# Nanobody substitutions at the surface of a BrnT family toxin

Target, a BrnT family toxin from Pseudomonadota: MSFEEAKSVFLDERAKLIDDPDHSDDEERFVLLGLSRTLRLLVVCHCYRSEGNIIRIISARKASSHEAKSYP

Starting nanobody (VHH): QLQLVESGGGLVQAGGSLRLSCTASGRIILAGWFRQGPGKEREFVAHILFNSGSTYYADSVKGRFTISRDNAKNTLYLQMNSLKSEDTAVYYCAAPDIGSDPPHWLDVSWGKGTRVTVSS

The predicted pose of the binder on its target:
């Protein structure tokens, strides 16, 4: 999964910010569900790093069928 | 570099309301509010995707605060209702530059902050 494809999900007009499905204990993670530029439905996990000065994409993967049901 | 200017802070009694605004010098994709209370570390409050309008809130403000945006004005809002003394903080808006380098990082621009004081 390329960074550019994961980044393109932020531009999806129907993208949704959701709770972290894996229930992180220590770190404030934010989960984005949306369609990439190549028309794949992805789950993109990201966080704020360096005292908030950057956003790091932690992971990007295809959405599960359960997660896909919450995509509008 | 994206520039962000907050406004709307002030002194308010507990139970009261305030609306904060943040105007950006350019296009915003994702933006949010953070706050720093006296002697505390900066904490997340809420953020919004400008294209979809999807929002996410910290548990401490959920149901009391509403984040919104105006895409045409590159402006972010925070409606704060049912204010408590623990909401006293400097409130900052922040927005990433989606096209920044390096590939795994998005540079985040911060405003200078607007002070909110909630009195009893």
């Amino acid at each position: 999964m390329s960074f550019e494809e994961a980044k393109s999900v932020f531009l999806d007009e129907r993208a949704k910010l959701i709770d972290d499905p894996d229930h992180s204990d220590d770190e404030e993670r934010f989960v984005l569900l949306g369609l990439s530029r190549t028309l794949r439905l992805l789950v993109v996990c990201h966080c704020y790093r360096s005292e908030g000065n950057i956003i790091r994409i932690i992971s990007a993967r295809k959405a599960s069928s359960h997660e896909a049901k919450s995509y509008p | 570099q994206l520039q962000l200017v907050e406004s709307g802070g002030g002194l308010v009694q507990a139970g009261g309301s305030l609306r904060l605004s943040c105007t950006a010098s350019g296009r915003i994709i994702l933006a949010g509010w953070f706050r720093q209370g006296p002697g505390k570390e900066r904490e997340f409050v809420a953020h919004i995707l400008f294209n979809s309008g999807s929002t996410y809130y910290a548990d401490s403000v959920k149901g009391r605060f509403t984040i919104s945006r105006d895409n045409a004005k590159n402006t972010l809002y925070l409606q704060m209702n049912s204010l408590k003394s623990e909401d006293t903080a400097v409130y900052y808006c922040a927005a990433p530059d989606i096209g920044s380098d390096p590939p795994h990082w998005l540079d985040v621009s911060w405003g200078k902050g607007t002070r909110v004081t909630v009195s009893s």

The site spans a target helix (Phe3, Lys7, Phe10, Leu11) and strands carrying Leu17, Phe30, Tyr48 and Asn53 to Arg56. Numbering is sequential along each chain and follows no antibody scheme, and residues belong to the nanobody unless assigned to the target. All structures and binding effects are computed, not measured. Each design is made from, and compared with, the best so far, called the incumbent.

## The target's sheet and its Ile55 strand

The first design changes His47 to Val. The histidine lies against target Leu17 and Phe30 and hydrogen-bonds to target Tyr48. Predicted binding is weaker, and the model cannot place the nanobody reliably. Valine is shorter and nonpolar, so losing the hydrogen bond is a plausible cause.

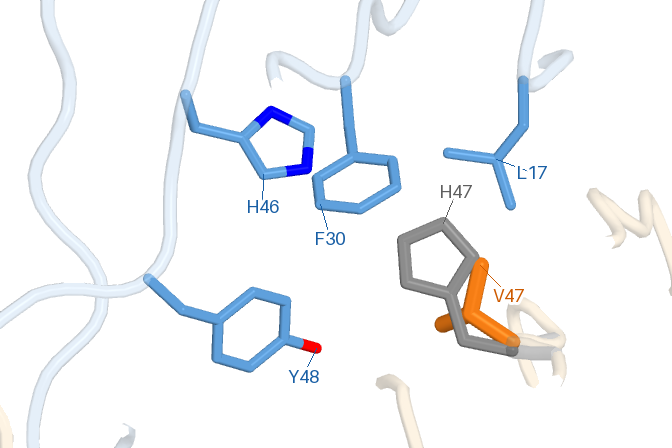
His47 to Val, laid onto the earlier pose, with the old side chain gray, the new one orange and target Leu17, Phe30 and Tyr48 blue. The close-ups each come from a single predicted structure, whose polar contacts are dashed; the discussion ignores those that don't recur across predictions.

Trp105 to Tyr alters a CDR3 residue resting on target Ile54 and Arg56. The substitution is expected to help, and this design becomes the incumbent. Tyrosine keeps only the Ile54 contact, while His47 and Val108 gain packing against target Tyr48 and His47 leaves target Leu17. The smaller ring may let the interface settle differently.

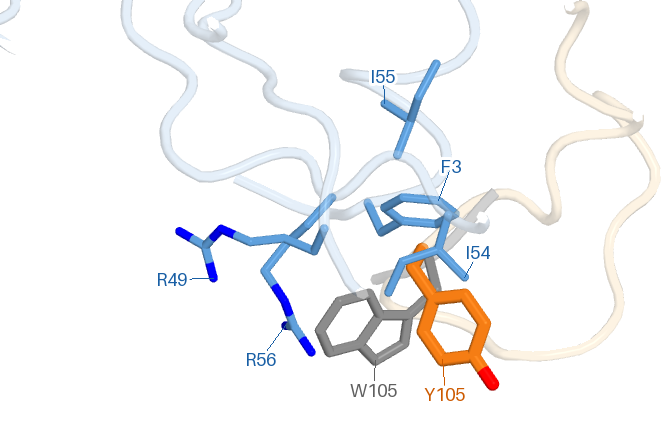
Trp105 to Tyr beside target Ile54, Ile55 and Arg56.

Leu49, which nestles among target Ala15, Leu17 and Leu32, is next changed to Val. By the model, this design is less likely to bind. No dependable pose emerges; valine is probably too short to fill this hydrophobic patch.

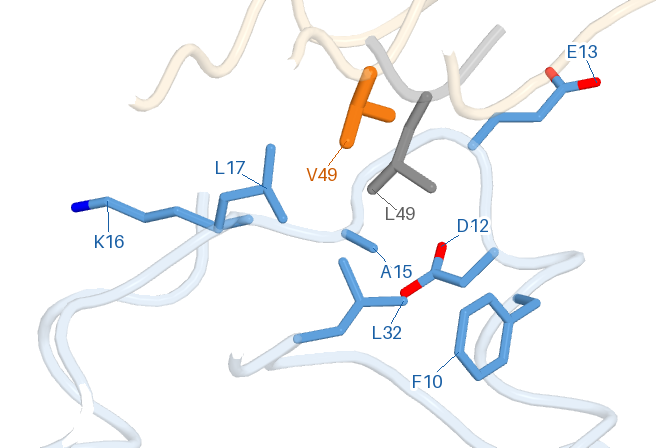
Leu49 to Val near target Ala15, Leu17 and Leu32.

Leu106 to Val replaces a residue that touches target Phe3 and Lys7 and shares a backbone hydrogen bond with target Ile55. The predicted effect is strongly negative, leaving the binding geometry uncertain. A shorter, β-branched side chain may struggle to reach the helix while its backbone pairs with the strand.

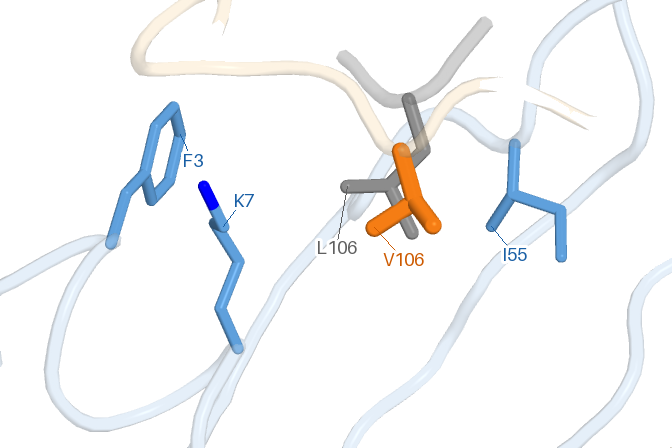
Leu106 to Val with target Phe3, Lys7 and Ile55.

Leu49 to Trp revisits the contact with target Ala15, Leu17 and Leu32. Predicted binding is much weaker, with no well-defined complex. Together with the valine result, this suggests a space that fits leucine but cannot hold an indole ring.

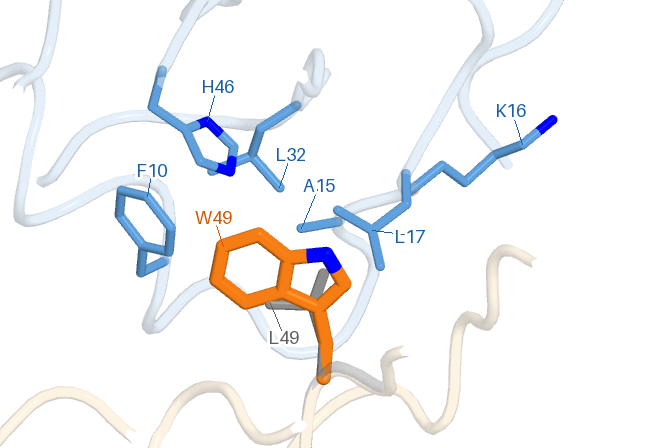
Leu49 to Trp, overlaid on the earlier pose, near target Ala15, Leu17 and Leu32.

## CDR3 and the strand edge at target Leu17

One design combines Pro102 to Ser with Asp107 to Ile. The proline only grazes target Phe3, as the aspartate does target Asn53 and Ile54. The pair is expected to help greatly, and both substitutions enter the incumbent. Ser102 and Ile107 remain marginal contacts of target Phe3 and Asn53 respectively, but Ile98 now reaches target Phe10. Removing a rigid proline or a charge may reshape CDR3, although neither substitution can be credited alone.

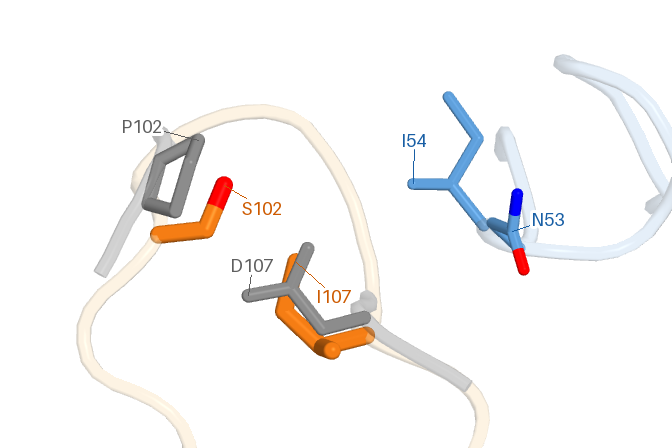
Asp107 to Ile and Pro102 to Ser, with target Asn53 and Ile54.

Ser54 sits against target Lys16 and hydrogen-bonds to the backbone of target Leu17. Changing Ser54 to Arg makes binding far less likely, by the model, which finds no convincing pose. Arginine probably sacrifices the short-range bond while bringing bulk and positive charge beside the lysine.

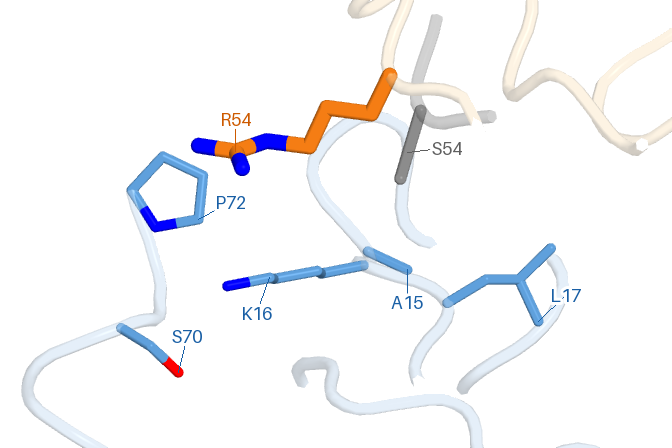
Ser54 to Arg alongside target Ala15, Lys16 and Leu17.

Tyr105 to His is paired with Leu106 to Ile. In the incumbent, the tyrosine touches target Ile54, and the leucine touches target Phe3, Lys7, Phe10 and Ile55. The predicted effect is negative. His105 retains its contact and Ile106 keeps the backbone pairing, but it no longer meets target Phe10. That gap may matter, as may the smaller ring at 105.

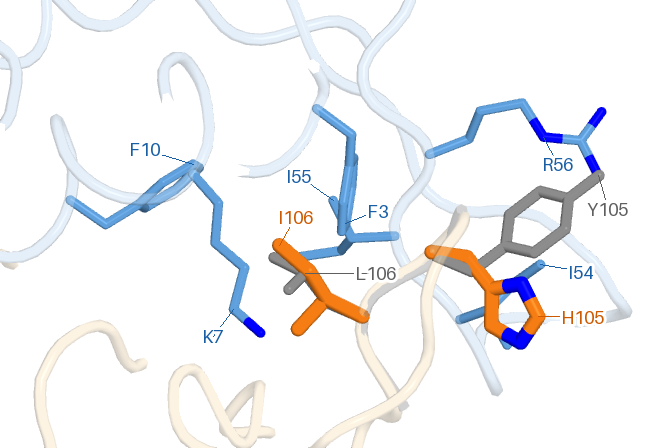
Tyr105 to His and Leu106 to Ile among target Phe3, Lys7, Phe10, Ile54 and Ile55.

Ser54 to Pro again replaces the serine adjoining target Lys16 and Leu17. It is expected to hurt badly, and the pose is unresolved. Proline cannot donate a hydrogen bond and may also distort the nanobody's strand.

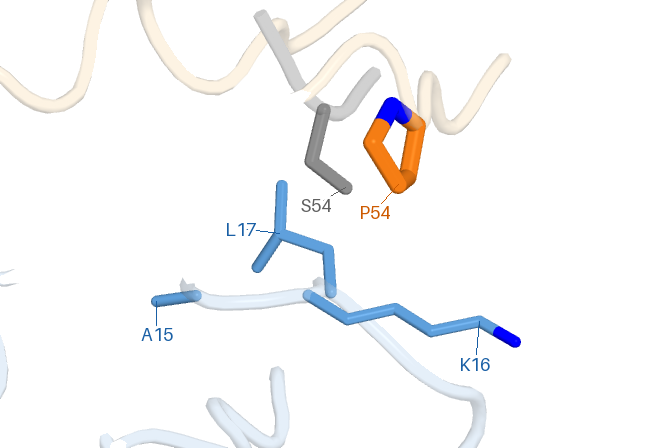
Ser54 to Pro next to target Ala15, Lys16 and Leu17.

## Around target Phe10 and Tyr48

Leu30 to Ile moves a branch point in a CDR1 side chain that leans on target Phe10. Predicted binding is weaker. Isoleucine touches the same ring, so the contacts do not explain the difference.

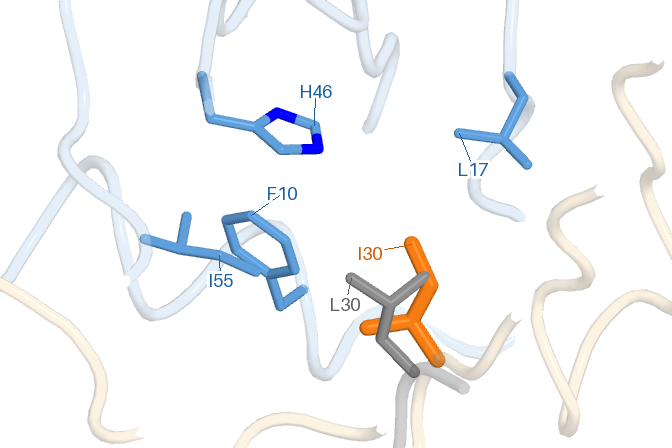
Leu30 to Ile near target Phe10, Leu17 and Ile55.

His47 to Gln comes with Ile98 to Asp. The histidine meets target Phe30 and Tyr48, hydrogen-bonding to the latter; the isoleucine covers target Lys7, Phe10 and Leu11, and its backbone bonds to that lysine. The model rates this design much less likely to bind. Gln47 touches target Leu17 and Phe30 without the tyrosine bond, and Asp98 makes no lasting contact. Leu106 also loses packing against target Ile55, and Trp110 against target Tyr48. Both the missing bond and a charge facing a hydrophobic surface could contribute.

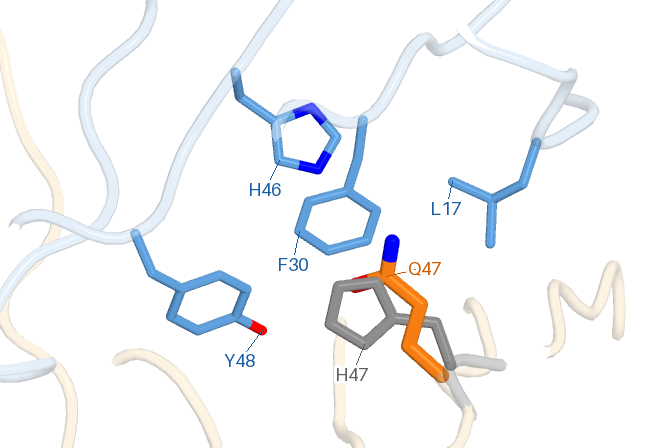
His47 to Gln with target Leu17, Phe30 and Tyr48.

Another design joins His47 to Met, opposite target Phe30 and Tyr48, with Ser52 to Tyr. The serine contacts target Arg14 and Ala15 and hydrogen-bonds to the alanine's backbone. The predicted effect is large and negative, with no trustworthy pose. Methionine is a poor hydrogen-bond partner and tyrosine may crowd the turn, but their effects cannot be separated.

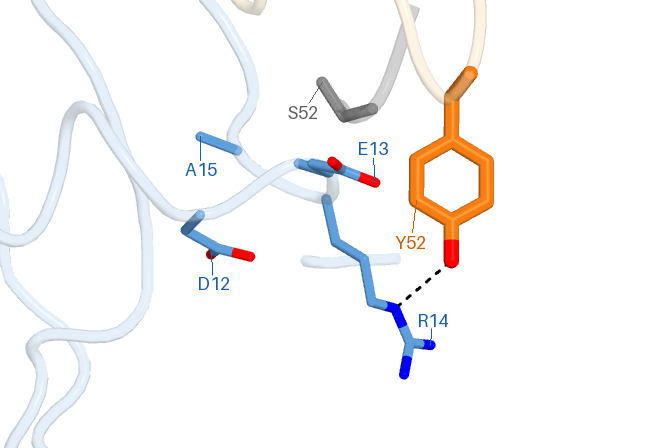
Ser52 to Tyr beside target Glu13, Arg14 and Ala15.

Ser54 to Asp and Val108 to Ile involve both strand contacts. The serine bonds to target Leu17, while the valine touches target Tyr48 and Asn53 to Ile55, pairing backbones with that asparagine. Predicted binding is far weaker, and the nanobody's placement is uncertain. Aspartate cannot replace a hydroxyl donor, and isoleucine may overfill a snug space; either could be responsible.

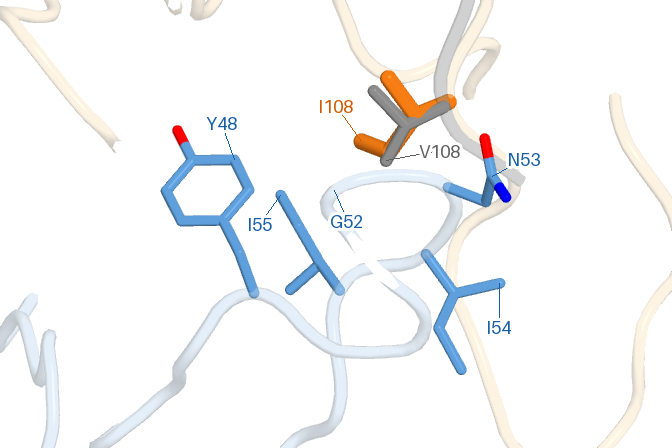
Val108 to Ile among target Tyr48, Asn53, Ile54 and Ile55.

## The CDR2 turn and its flanks

Ser52 to Gly removes the side chain at target Arg14 and Ala15. The predicted effect is positive, making this the incumbent. Glycine merely brushes target Glu13 and loses the hydrogen bond to target Ala15, so contacts do not account for the gain. A smaller residue may ease strain in the turn.

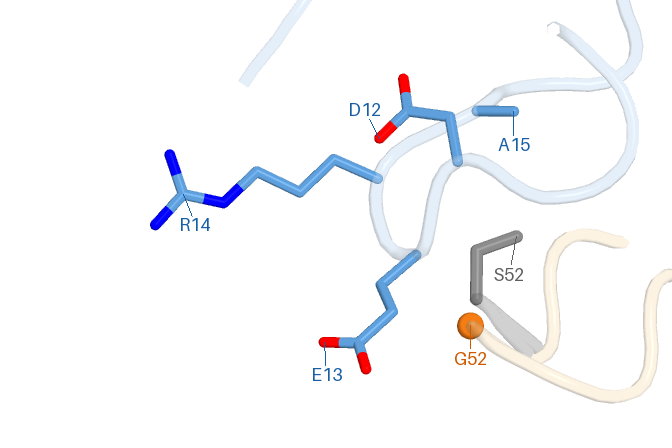
Ser52 to Gly near target Glu13, Arg14 and Ala15.

Gly52 to Ala and Ile107 to Val change residues in faint contact with target Glu13 and Asn53, respectively. Predicted binding is essentially unchanged, and the incumbent stays. Ala52 rests against target Glu13 to Ala15, while Val107 remains peripheral. Asn51 shifts its packing from target Glu13 to Leu11, and Ile98 leaves target Phe10, so gains and losses may cancel.

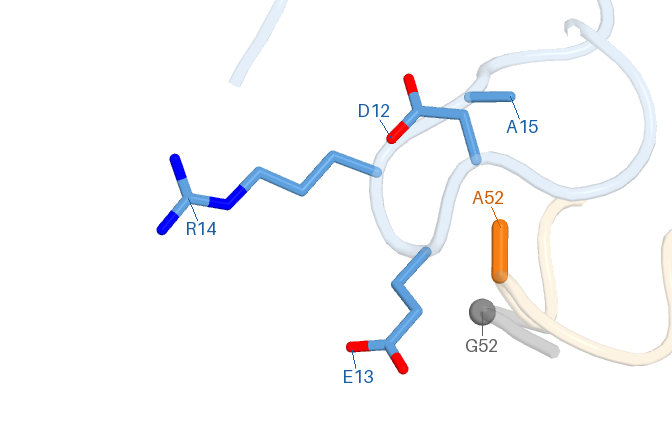
Gly52 to Ala with target Glu13, Arg14 and Ala15.

His47 to Met and Ser54 to Leu replace the hydrogen-bond partners of target Tyr48 and Leu17. Together they are expected to hurt severely, and no reliable complex is obtained. As with other substitutions at these positions, the lost polar contacts are a likely cause, though each position's share is unknown.

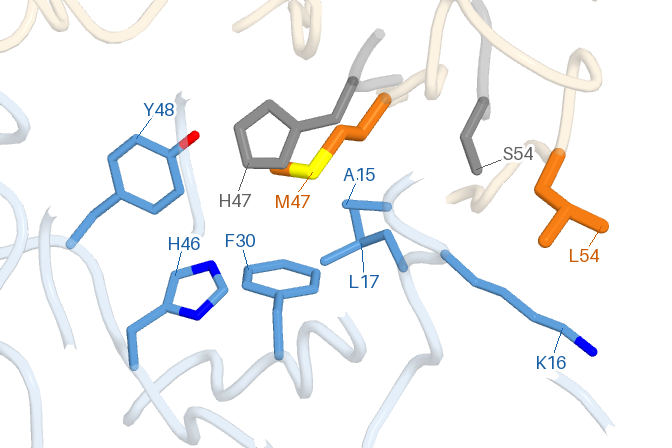
His47 to Met and Ser54 to Leu, with target Lys16, Leu17, Phe30 and Tyr48.

## The whole interface

The best design carries Ser52 to Gly, Pro102 to Ser, Trp105 to Tyr and Asp107 to Ile. Its predicted binding is far stronger than the starting nanobody's, and its interface is modelled with confidence.

Final sequence: QLQLVESGGGLVQAGGSLRLSCTASGRIILAGWFRQGPGKEREFVAHILFNGGSTYYADSVKGRFTISRDNAKNTLYLQMNSLKSEDTAVYYCAAPDIGSDSPHYLIVSWGKGTRVTVSS

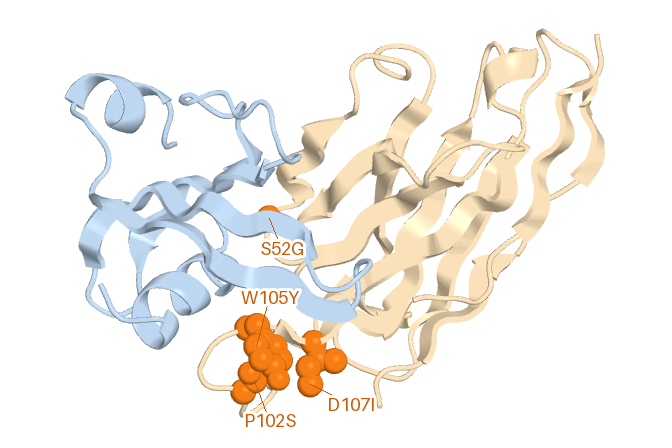
The final complex, with the target pale blue, the nanobody pale orange and side chains that differ from the start as orange spheres.

The predictions favor closely fitted aliphatic side chains: Ile29, Leu30, Ile98 and Leu106 against the target helix, and Leu49 against target Ala15 and Leu17. Leu106 and Val108 anchor CDR3 through backbone pairing with target Ile55 and Asn53. Histidine at 47 and serine at 54 are preferred as hydrogen-bond partners for target Tyr48 and the target Leu17 backbone. At the rim, the model favors a very small residue at 52, tyrosine over tryptophan at 105, and Ser102 together with an aliphatic residue at 107.

The predictions argue against β-branched replacements for the leucines at 30, 49 and 106, a bulky ring at 49, and giving up His47 or Ser54. A negative charge at 98 also looks unfavorable, although that evidence comes only from a paired substitution.